Designing a nanobody against a cupin protein

Target cupin sequence: MKQVYKASEYDYLNVLEGIKRKTLVFGSNSLMTEFRLEKGKNLPLHRHSNEQTGYLISGHIILNIDGQNFEMHAGDSWCIPGDTEHGAEIIENSIAIEVFCPVREDYLLGRSL

Starting nanobody sequence: QVQLVESGGGLVQAGGSLRLSCAASGLTDNYGYMAWFRRAPGKEREFVAAIFPFFGTTYYADSVKGRFTISRDHAKNTVSLQMNSLRPEDTAVYYCAAEGNDGLFGEEDEKSYDYWGQGTRVTVSA

A model of the two together, with the target as the first chain:
């Protein structure tokens, strides 16, 4: 398992229109991703078993967690427990880091093992 | 081209057992999530069980926990669903599904799955 990943090694994957994701690094227990979020798009409500922690590098989003909305600005962070419905409205072009525990194994697709 | 073919459906009495199998071809061997969904007459398709490829982690709908077991033979690219203690409410067409591309959605959401089999009918008589 590779321990160090450089920023230029992998390209972004399109998740939805205007929403891109890149798996940055992973270990046996966790997986770190970067999301690029285009102004005016929405992340529809969804859930998954993985706990998700995030950090907004830049931009402005409205994060919905279990039906409650939170305004997120650069520097803000969140924790979404496993199996908790969540989504987001993208107010400005945004970049976020998301960490999943345990590893979100579907995010390993297209990666060399 | 990805193809999923279900087998093992049929008629069984309540309390009985049945084993479904899904043969996959054309999938990338290292990564694909696989799952079973079902559609009862007059109802929407619902999640039954999923198996994650890397660690073999399994997840089940509450209605089948303790009765159904999903398993995967990675070498043969097959997934099976062992259904025990069957009830008339388990009557449905059962679909095998596989994830092909990265997505947003979780393991229980049918939007996570890009490939679907034709389904196999399971009928549980009282």
């Amino acid at each position: 398992m590779k321990q160090v990943y450089k920023a230029s090694e992998y390209d972004y994957l399109n998740v939805l229109e205007g929403i891109k994701r890149k798996t940055l690094v992973f270990g046996s227990n966790s997986l770190m991703t970067e999301f690029r979020l285009e102004k005016g798009k929405n992340l529809p409500l969804h859930r998954h078993s993985n706990e998700q922690t995030g950090y907004l590098i830049s931009g402005h989003i409205i994060l919905n967690i279990d039906g409650q909305n939170f305004e997120m600005h650069a520097g803000d962070s969140w924790c979404i427990p496993g199996d908790t419905e969540h989504g987001a409205e993208i107010i400005e072009n945004s970049i976020a880091i998301e960490v999943f525990c345990p590893v979100r194994e579907d995010y390993l697709l297209g990666r060399s093992l | 081209q990805v193809q999923l073919v279900e087998s093992g459906g049929g008629l069984v009495q309540a309390g009985g057992s049945l084993r479904l199998s899904c043969a996959a071809s054309g999938l990338t061997d290292n990564y694909g999530y696989m799952a079973w969904f079902r559609r009862a007459p007059g109802k929407e398709r619902e999640f039954v069980a999923a198996i994650f490829p890397f660690f073999g982690t399994t997840y089940y709908a509450d209605s089948v926990k303790g009765r159904f077991t999903i398993s995967r033979d990675h070498a043969k690219n097959t997934v099976s669903l062992q259904m025990n203690s069957l009830r008339p409410e388990d009557t449905a067409v059962y679909y095998c599904a596989a994830e092909g591309n990265d997505g947003l959605f979780g393991e229980e959401d049918e939007k996570s799955y890009d490939y679907w089999g034709q389904g196999t009918r399971v009928t549980v008589s009282a």

The site comprised target strand residues, including L13 to L16, R21, F35 and L43, the target loop from P44 to S49, and a partly helical target stretch from R104 to L113. The nanobody's CDR2 began against target E105, while CDR3 reached across the strands and loop.

All structures and effects described here are a model's predictions, plausible but untested. Residues belong to the binder unless labelled as target, and numbering is sequential along each chain, without an antibody scheme. The parent sequence means the best design so far.

1. G103I replaced a CDR3 glycine that made a backbone hydrogen bond to target Y107. Predicted binding went down. The variant could not be placed reliably on the target; perhaps the loop had no room for a branched side chain.

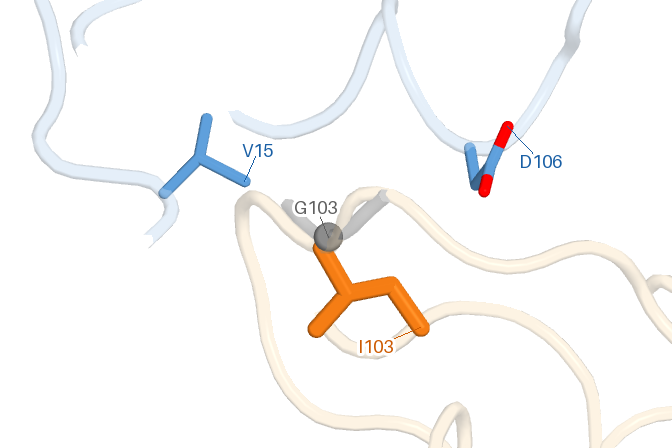
G103I near target V15 and D106, with the old residue gray, the new one orange and the target's residues blue. Here and below, any dashes link polar atoms that lie close in one sampled model; the text follows the consensus of the predictions, so the two can differ.

2. L104F changed a CDR3 leucine resting on target L43, P44 and H46. When it was introduced, modelled binding improved. The phenylalanine kept those contacts and added target V15, L16 and F35, suggesting that the larger ring filled a hydrophobic pocket better. This became the parent sequence.

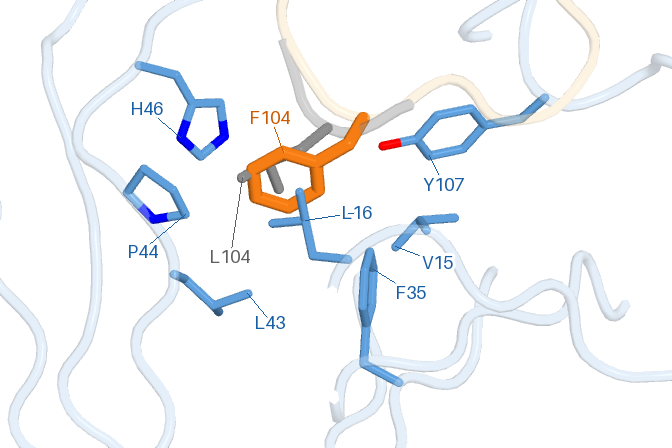
L104F among target V15, L16, F35, L43, P44 and H46.

3. E107Y removed a CDR3 glutamate hydrogen-bonded to target S49, including its backbone. Expected binding was greatly diminished. No dependable binding arrangement emerged, possibly because this parent sequence relied on those bonds to hold the loop.

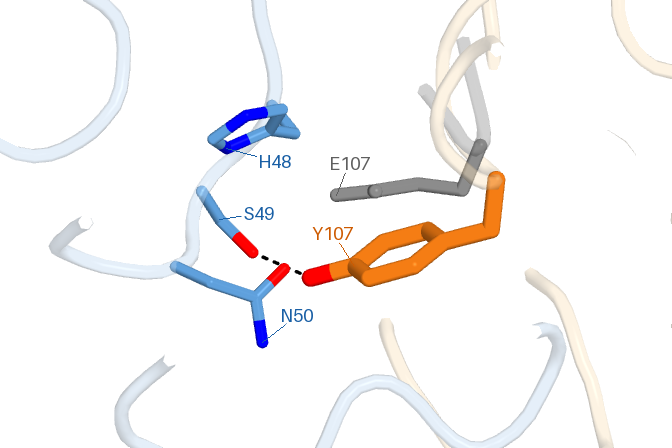
E107Y beside target H48, S49 and N50.

4. E107Y/K111R replaced the same partner of target S49 along with a CDR3 lysine that had no lasting contact. Judged against the parent sequence, the pair conferred diminished predicted binding. The nanobody shifted, Y107 only grazed target S49, and R111 hydrogen-bonded to the backbone of target L45. That bond may explain why the loss was smaller than with E107Y alone.

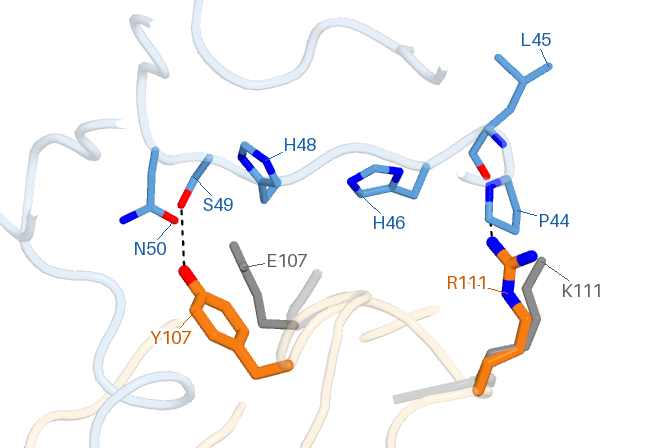
E107Y/K111R near target L45, H46, H48 and S49.

5. E107P put proline in place of the glutamate bonded to target S49. Computed binding went down sharply. The model found no convincing placement. Proline cannot supply those side-chain bonds and may also have distorted CDR3.

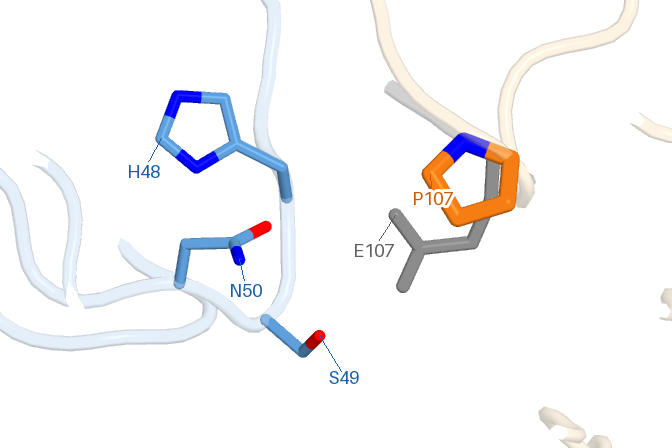
E107P beside target H48, S49 and N50.

6. F55D changed a CDR2 phenylalanine that lay against target E105 and made a backbone hydrogen bond to it. With this replacement, predicted binding declined. The aspartate lost both contacts and put a negative charge beside the target glutamate, probably causing repulsion.

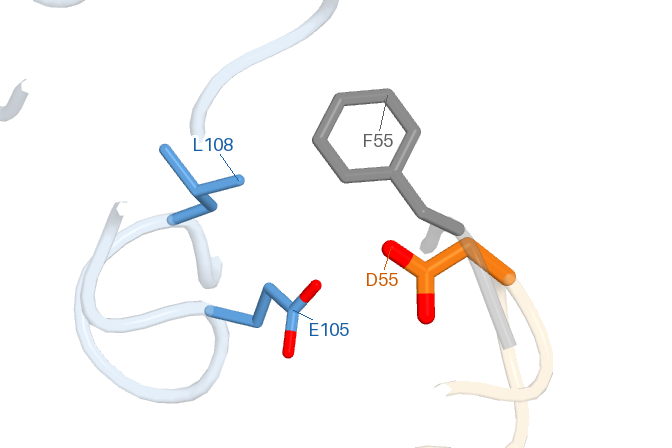
F55D near target E105 and L108.

7. F55L/K111R altered that same neighbour of target E105 and the unengaged CDR3 lysine. Modelled binding was enhanced. L55 still rested on target E105, R111 bonded to the backbone of target L45, and F104 gained a backbone bond to target Y107. Arginine's long reach may have given CDR3 another anchor, although neither replacement was tested alone. Both were carried forward.

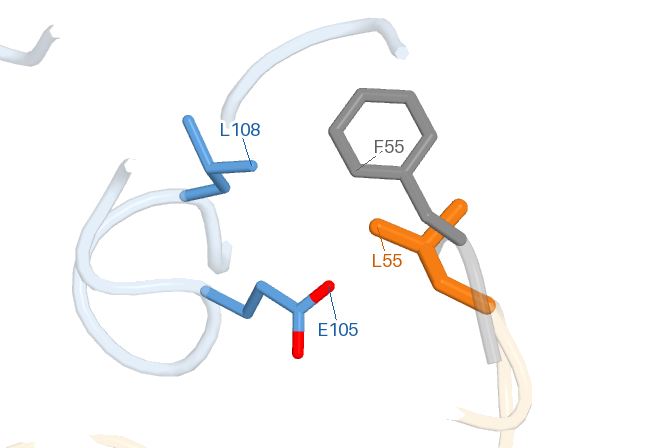
F55L near target E105 and L108.

8. G106A/R111N changed a CDR3 glycine brushing target R47 and H48, and the arginine bonded to target L45. Relative to the parent sequence, it gave much weaker predicted binding. The complex was too uncertain to interpret. Asparagine's shorter reach, the loss of glycine's flexibility, or both could have been responsible.

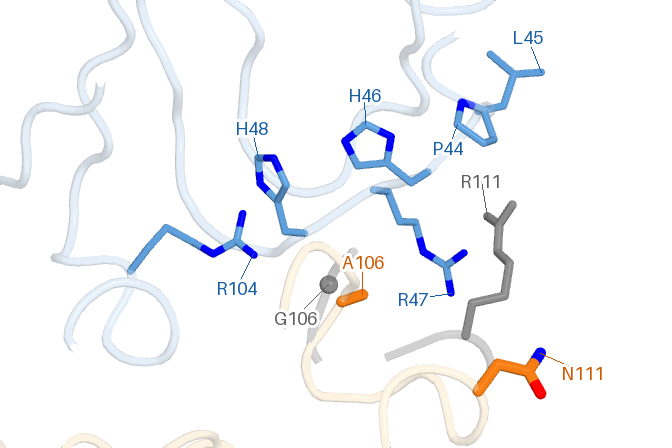
G106A/R111N near target L45, H46, R47 and H48.

9. F54P/L55K replaced two CDR2 residues, the first skimming target L113 and the second lying against target E105. Expected binding stayed about level, and the parent sequence was kept. P54 made no consistent contact, while K55 lightly touched target E105 and L113. Large hydrophobic groups therefore seemed dispensable here.

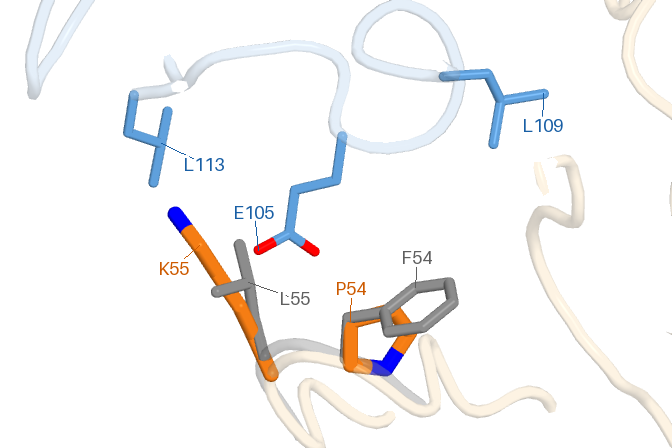
F54P/L55K near target E105, L109 and L113.

10. D102Y/D109N removed two CDR3 acids with faint contacts, D102 to target N14, V15 and R21, and D109 to target H46. When the pair was introduced, computed binding declined steeply. Y102 settled against target L13 and N109 had no stable partner, while F104 lost its contact with target V15 and its bond to target Y107. The replacements may have unsettled F104 in its pocket.

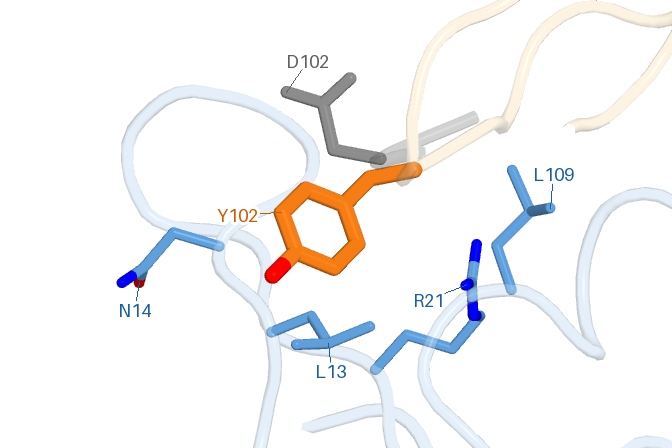
D102Y near target L13, N14, R21 and L109.

11. T57S/E107Y changed a CDR2 threonine hydrogen-bonded to target E105, and the glutamate that bonded to target S49 but now lay near the acidic target D83. Predicted binding was enhanced. S57 kept its bond, Y107 only brushed target S49, Y33 gained a bond to target E105, and F52 met target D106. The smaller serine may have allowed closer seating, and removing a repulsive charge may have paid off once L55 and R111 were present. Both replacements joined the parent sequence.

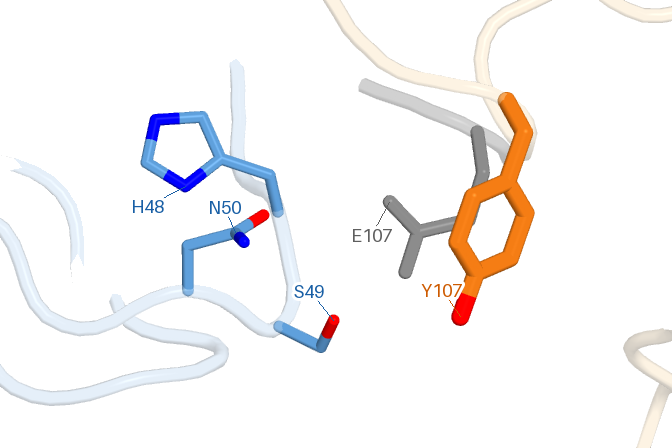
E107Y beside target H48, S49 and N50.

12. N30S/R111K replaced a CDR1 asparagine that touched target L109 and bonded to the backbone of target G110, plus the arginine bonded to target L45. Judged against the parent sequence, it conferred greatly diminished modelled binding. Neither new residue held a contact, and Y33 lost its bond to target E105. Both side chains were plausibly too short.

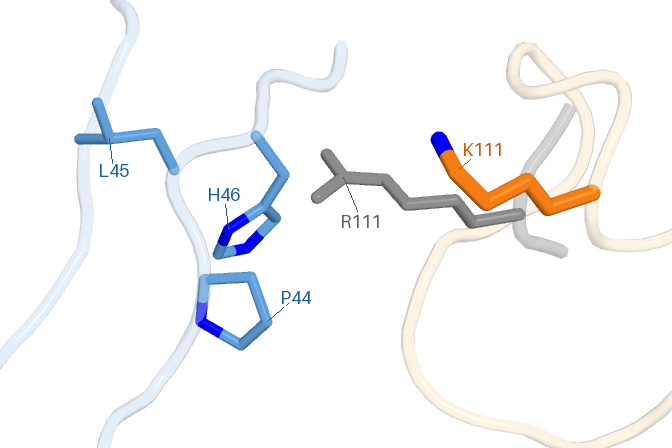
R111K beside target P44, L45 and H46.

13. D109E/R111E lengthened the CDR3 acid grazing target H46 and reversed the charge of the arginine at target L45. Predicted binding fell a long way. No trustworthy complex was obtained. A carboxylate cannot donate hydrogen bonds as arginine does, which probably contributed.

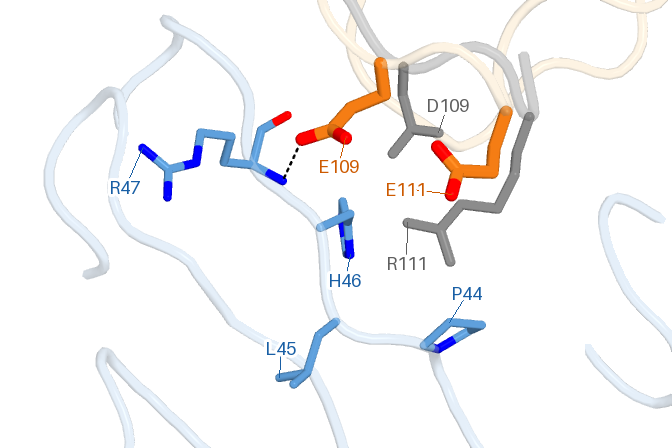
D109E/R111E beside target P44, L45, H46 and R47.

14. S57R enlarged the CDR2 serine bonded to target E105. When it entered the parent sequence, expected binding declined. The arginine lay against target E105 and formed a salt bridge with it, so the contacts did not explain the loss. Its bulk may have cost more than the charge pairing returned.

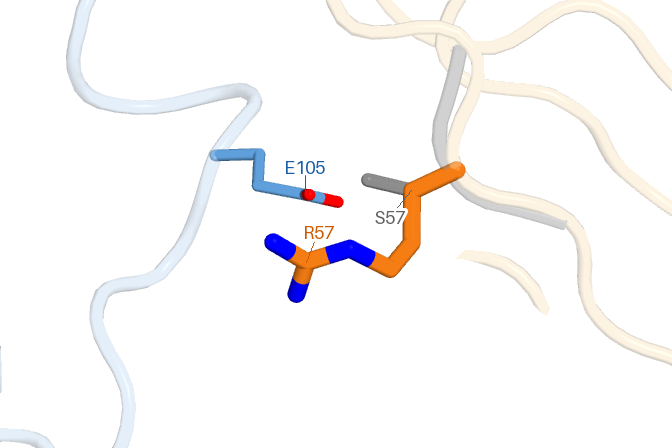
S57R beside target E105.

15. D102Y/R111K changed the CDR3 aspartate loosely touching target N14, V15 and R21, and the arginine bonded to target L45. Computed binding was severely reduced. The variant had no reliable placement. Each replacement had already appeared in a much poorer pair, but neither was isolated on this parent sequence.

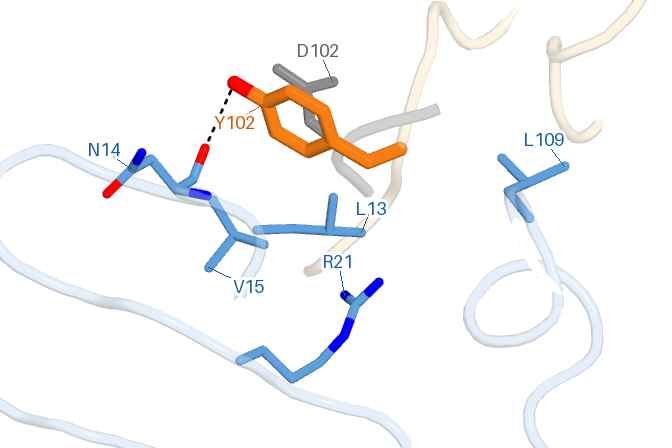
D102Y near target L13, N14, V15 and R21.

16. F54K replaced a CDR2 phenylalanine that by now had no persistent target contact. Compared with the parent sequence, it conferred improved predicted binding. The lysine merely skimmed target L113, too little to explain the gain, though a polar residue may have suited an exposed position. K54 was carried forward.

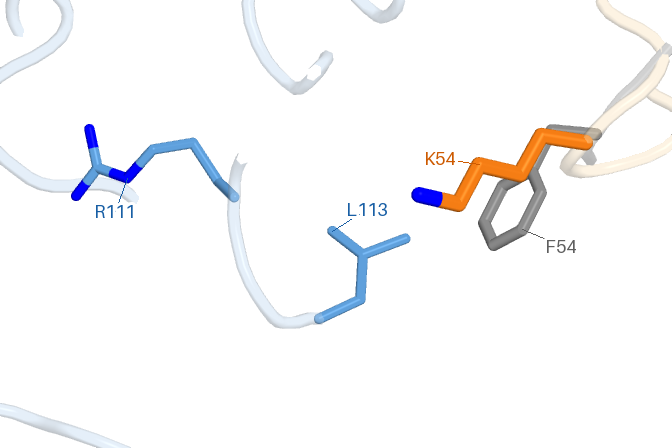
F54K near target R111 and L113.

17. S57R/N101K changed the serine bonded to target E105 and a CDR3 asparagine lightly touching target L13, R21 and L109. Modelled binding went down markedly. R57 again formed a salt bridge with target E105, and K101 leaned on target L109. These contacts offered no clear cause, although the drop exceeded that with S57R alone on the earlier parent sequence.

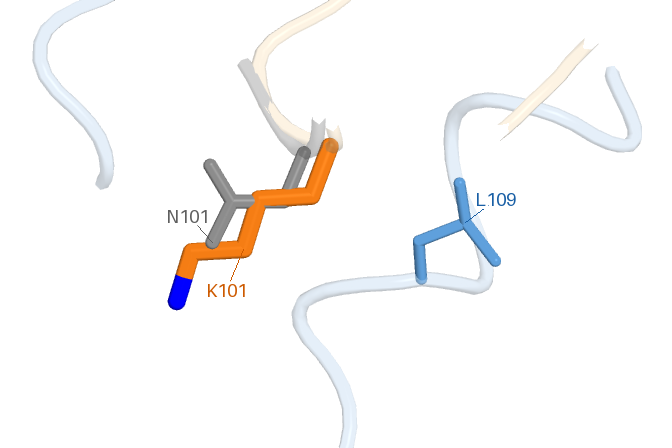
N101K beside target L109.

18. K54F/F104L restored two starting residues, replacing the lysine near target L113 and the ring set among target V15, L16, F35, L43 and H46. With both introduced, predicted binding declined greatly. F54 met target L109, and L104 reached the same pocket residues but lost the backbone bond to target Y107. Variants 2 and 16 suggested that both reversals contributed.

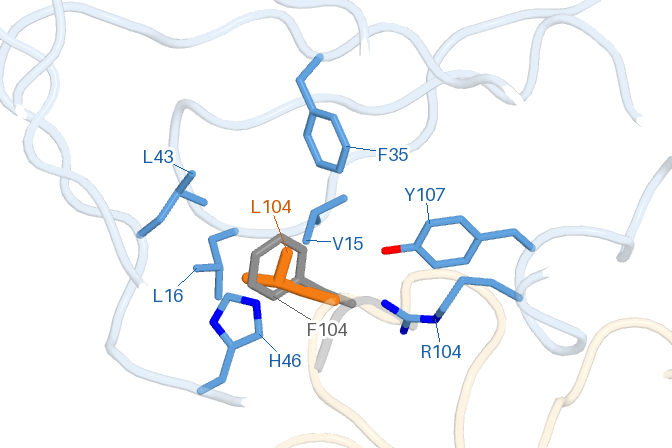
F104L among target V15, L16, F35, L43, H46 and Y107.

19. Y31A/G100A changed a CDR1 tyrosine and a CDR3 glycine, both in slight contact with target L109. Expected binding was diminished. A31 still grazed that leucine, whereas A100 had no regular contact. So small a difference left the cause unclear.

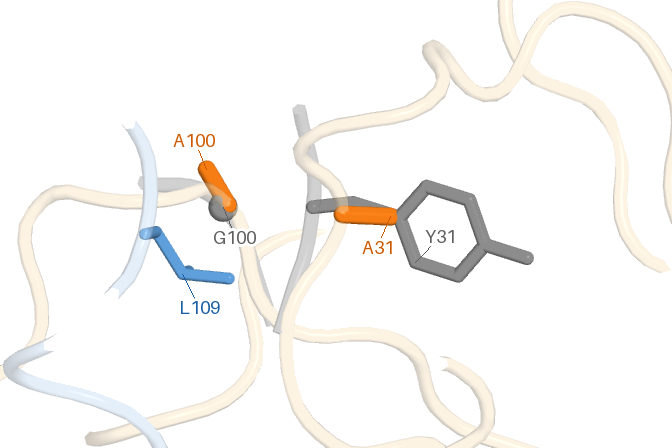
Y31A/G100A near target L109.

The best design was variant 16, which carried F54K/F55L/T57S/L104F/E107Y/K111R. Its interface was confidently modelled, and it was predicted to bind far better than the starting nanobody.

Final sequence: QVQLVESGGGLVQAGGSLRLSCAASGLTDNYGYMAWFRRAPGKEREFVAAIFPKLGSTYYADSVKGRFTISRDHAKNTVSLQMNSLRPEDTAVYYCAAEGNDGFFGYEDERSYDYWGQGTRVTVSA

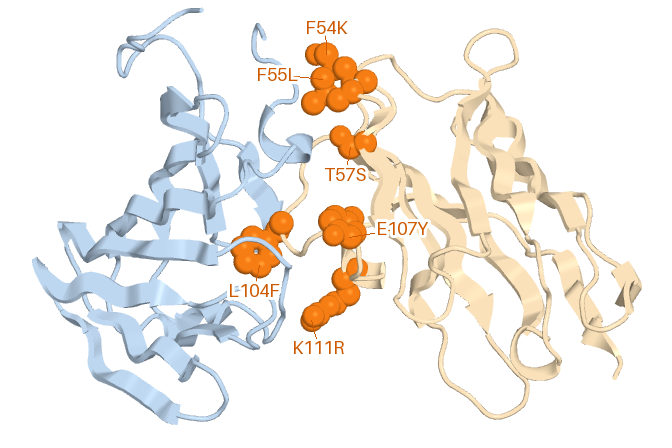
The final complex, with the target pale blue, the binder pale orange and side chains that differ from the start as orange spheres.

The predictions favored an interface built around CDR3. An aromatic F104 occupied the pocket of target V15, L16, F35, L43 and H46, with F105 alongside on target L16, P44 and H46. Arginine at 111 reached the backbone of target L45, and every variant that removed it fared far worse, though each carried a second replacement. Around target E105, the predictions favored hydrogen bonds from Y33, Y59 and a small S57, with leucine at 55 and lysine at the peripheral position 54.

They disfavored aspartate at 55, arginine at 57, isoleucine in place of G103 and proline at 107. Tyrosine at 102 and alanine at 106 also looked unfavorable, but were seen only in pairs. Tyrosine at 107 depended on context, appearing in an improvement only alongside L55, S57 and R111.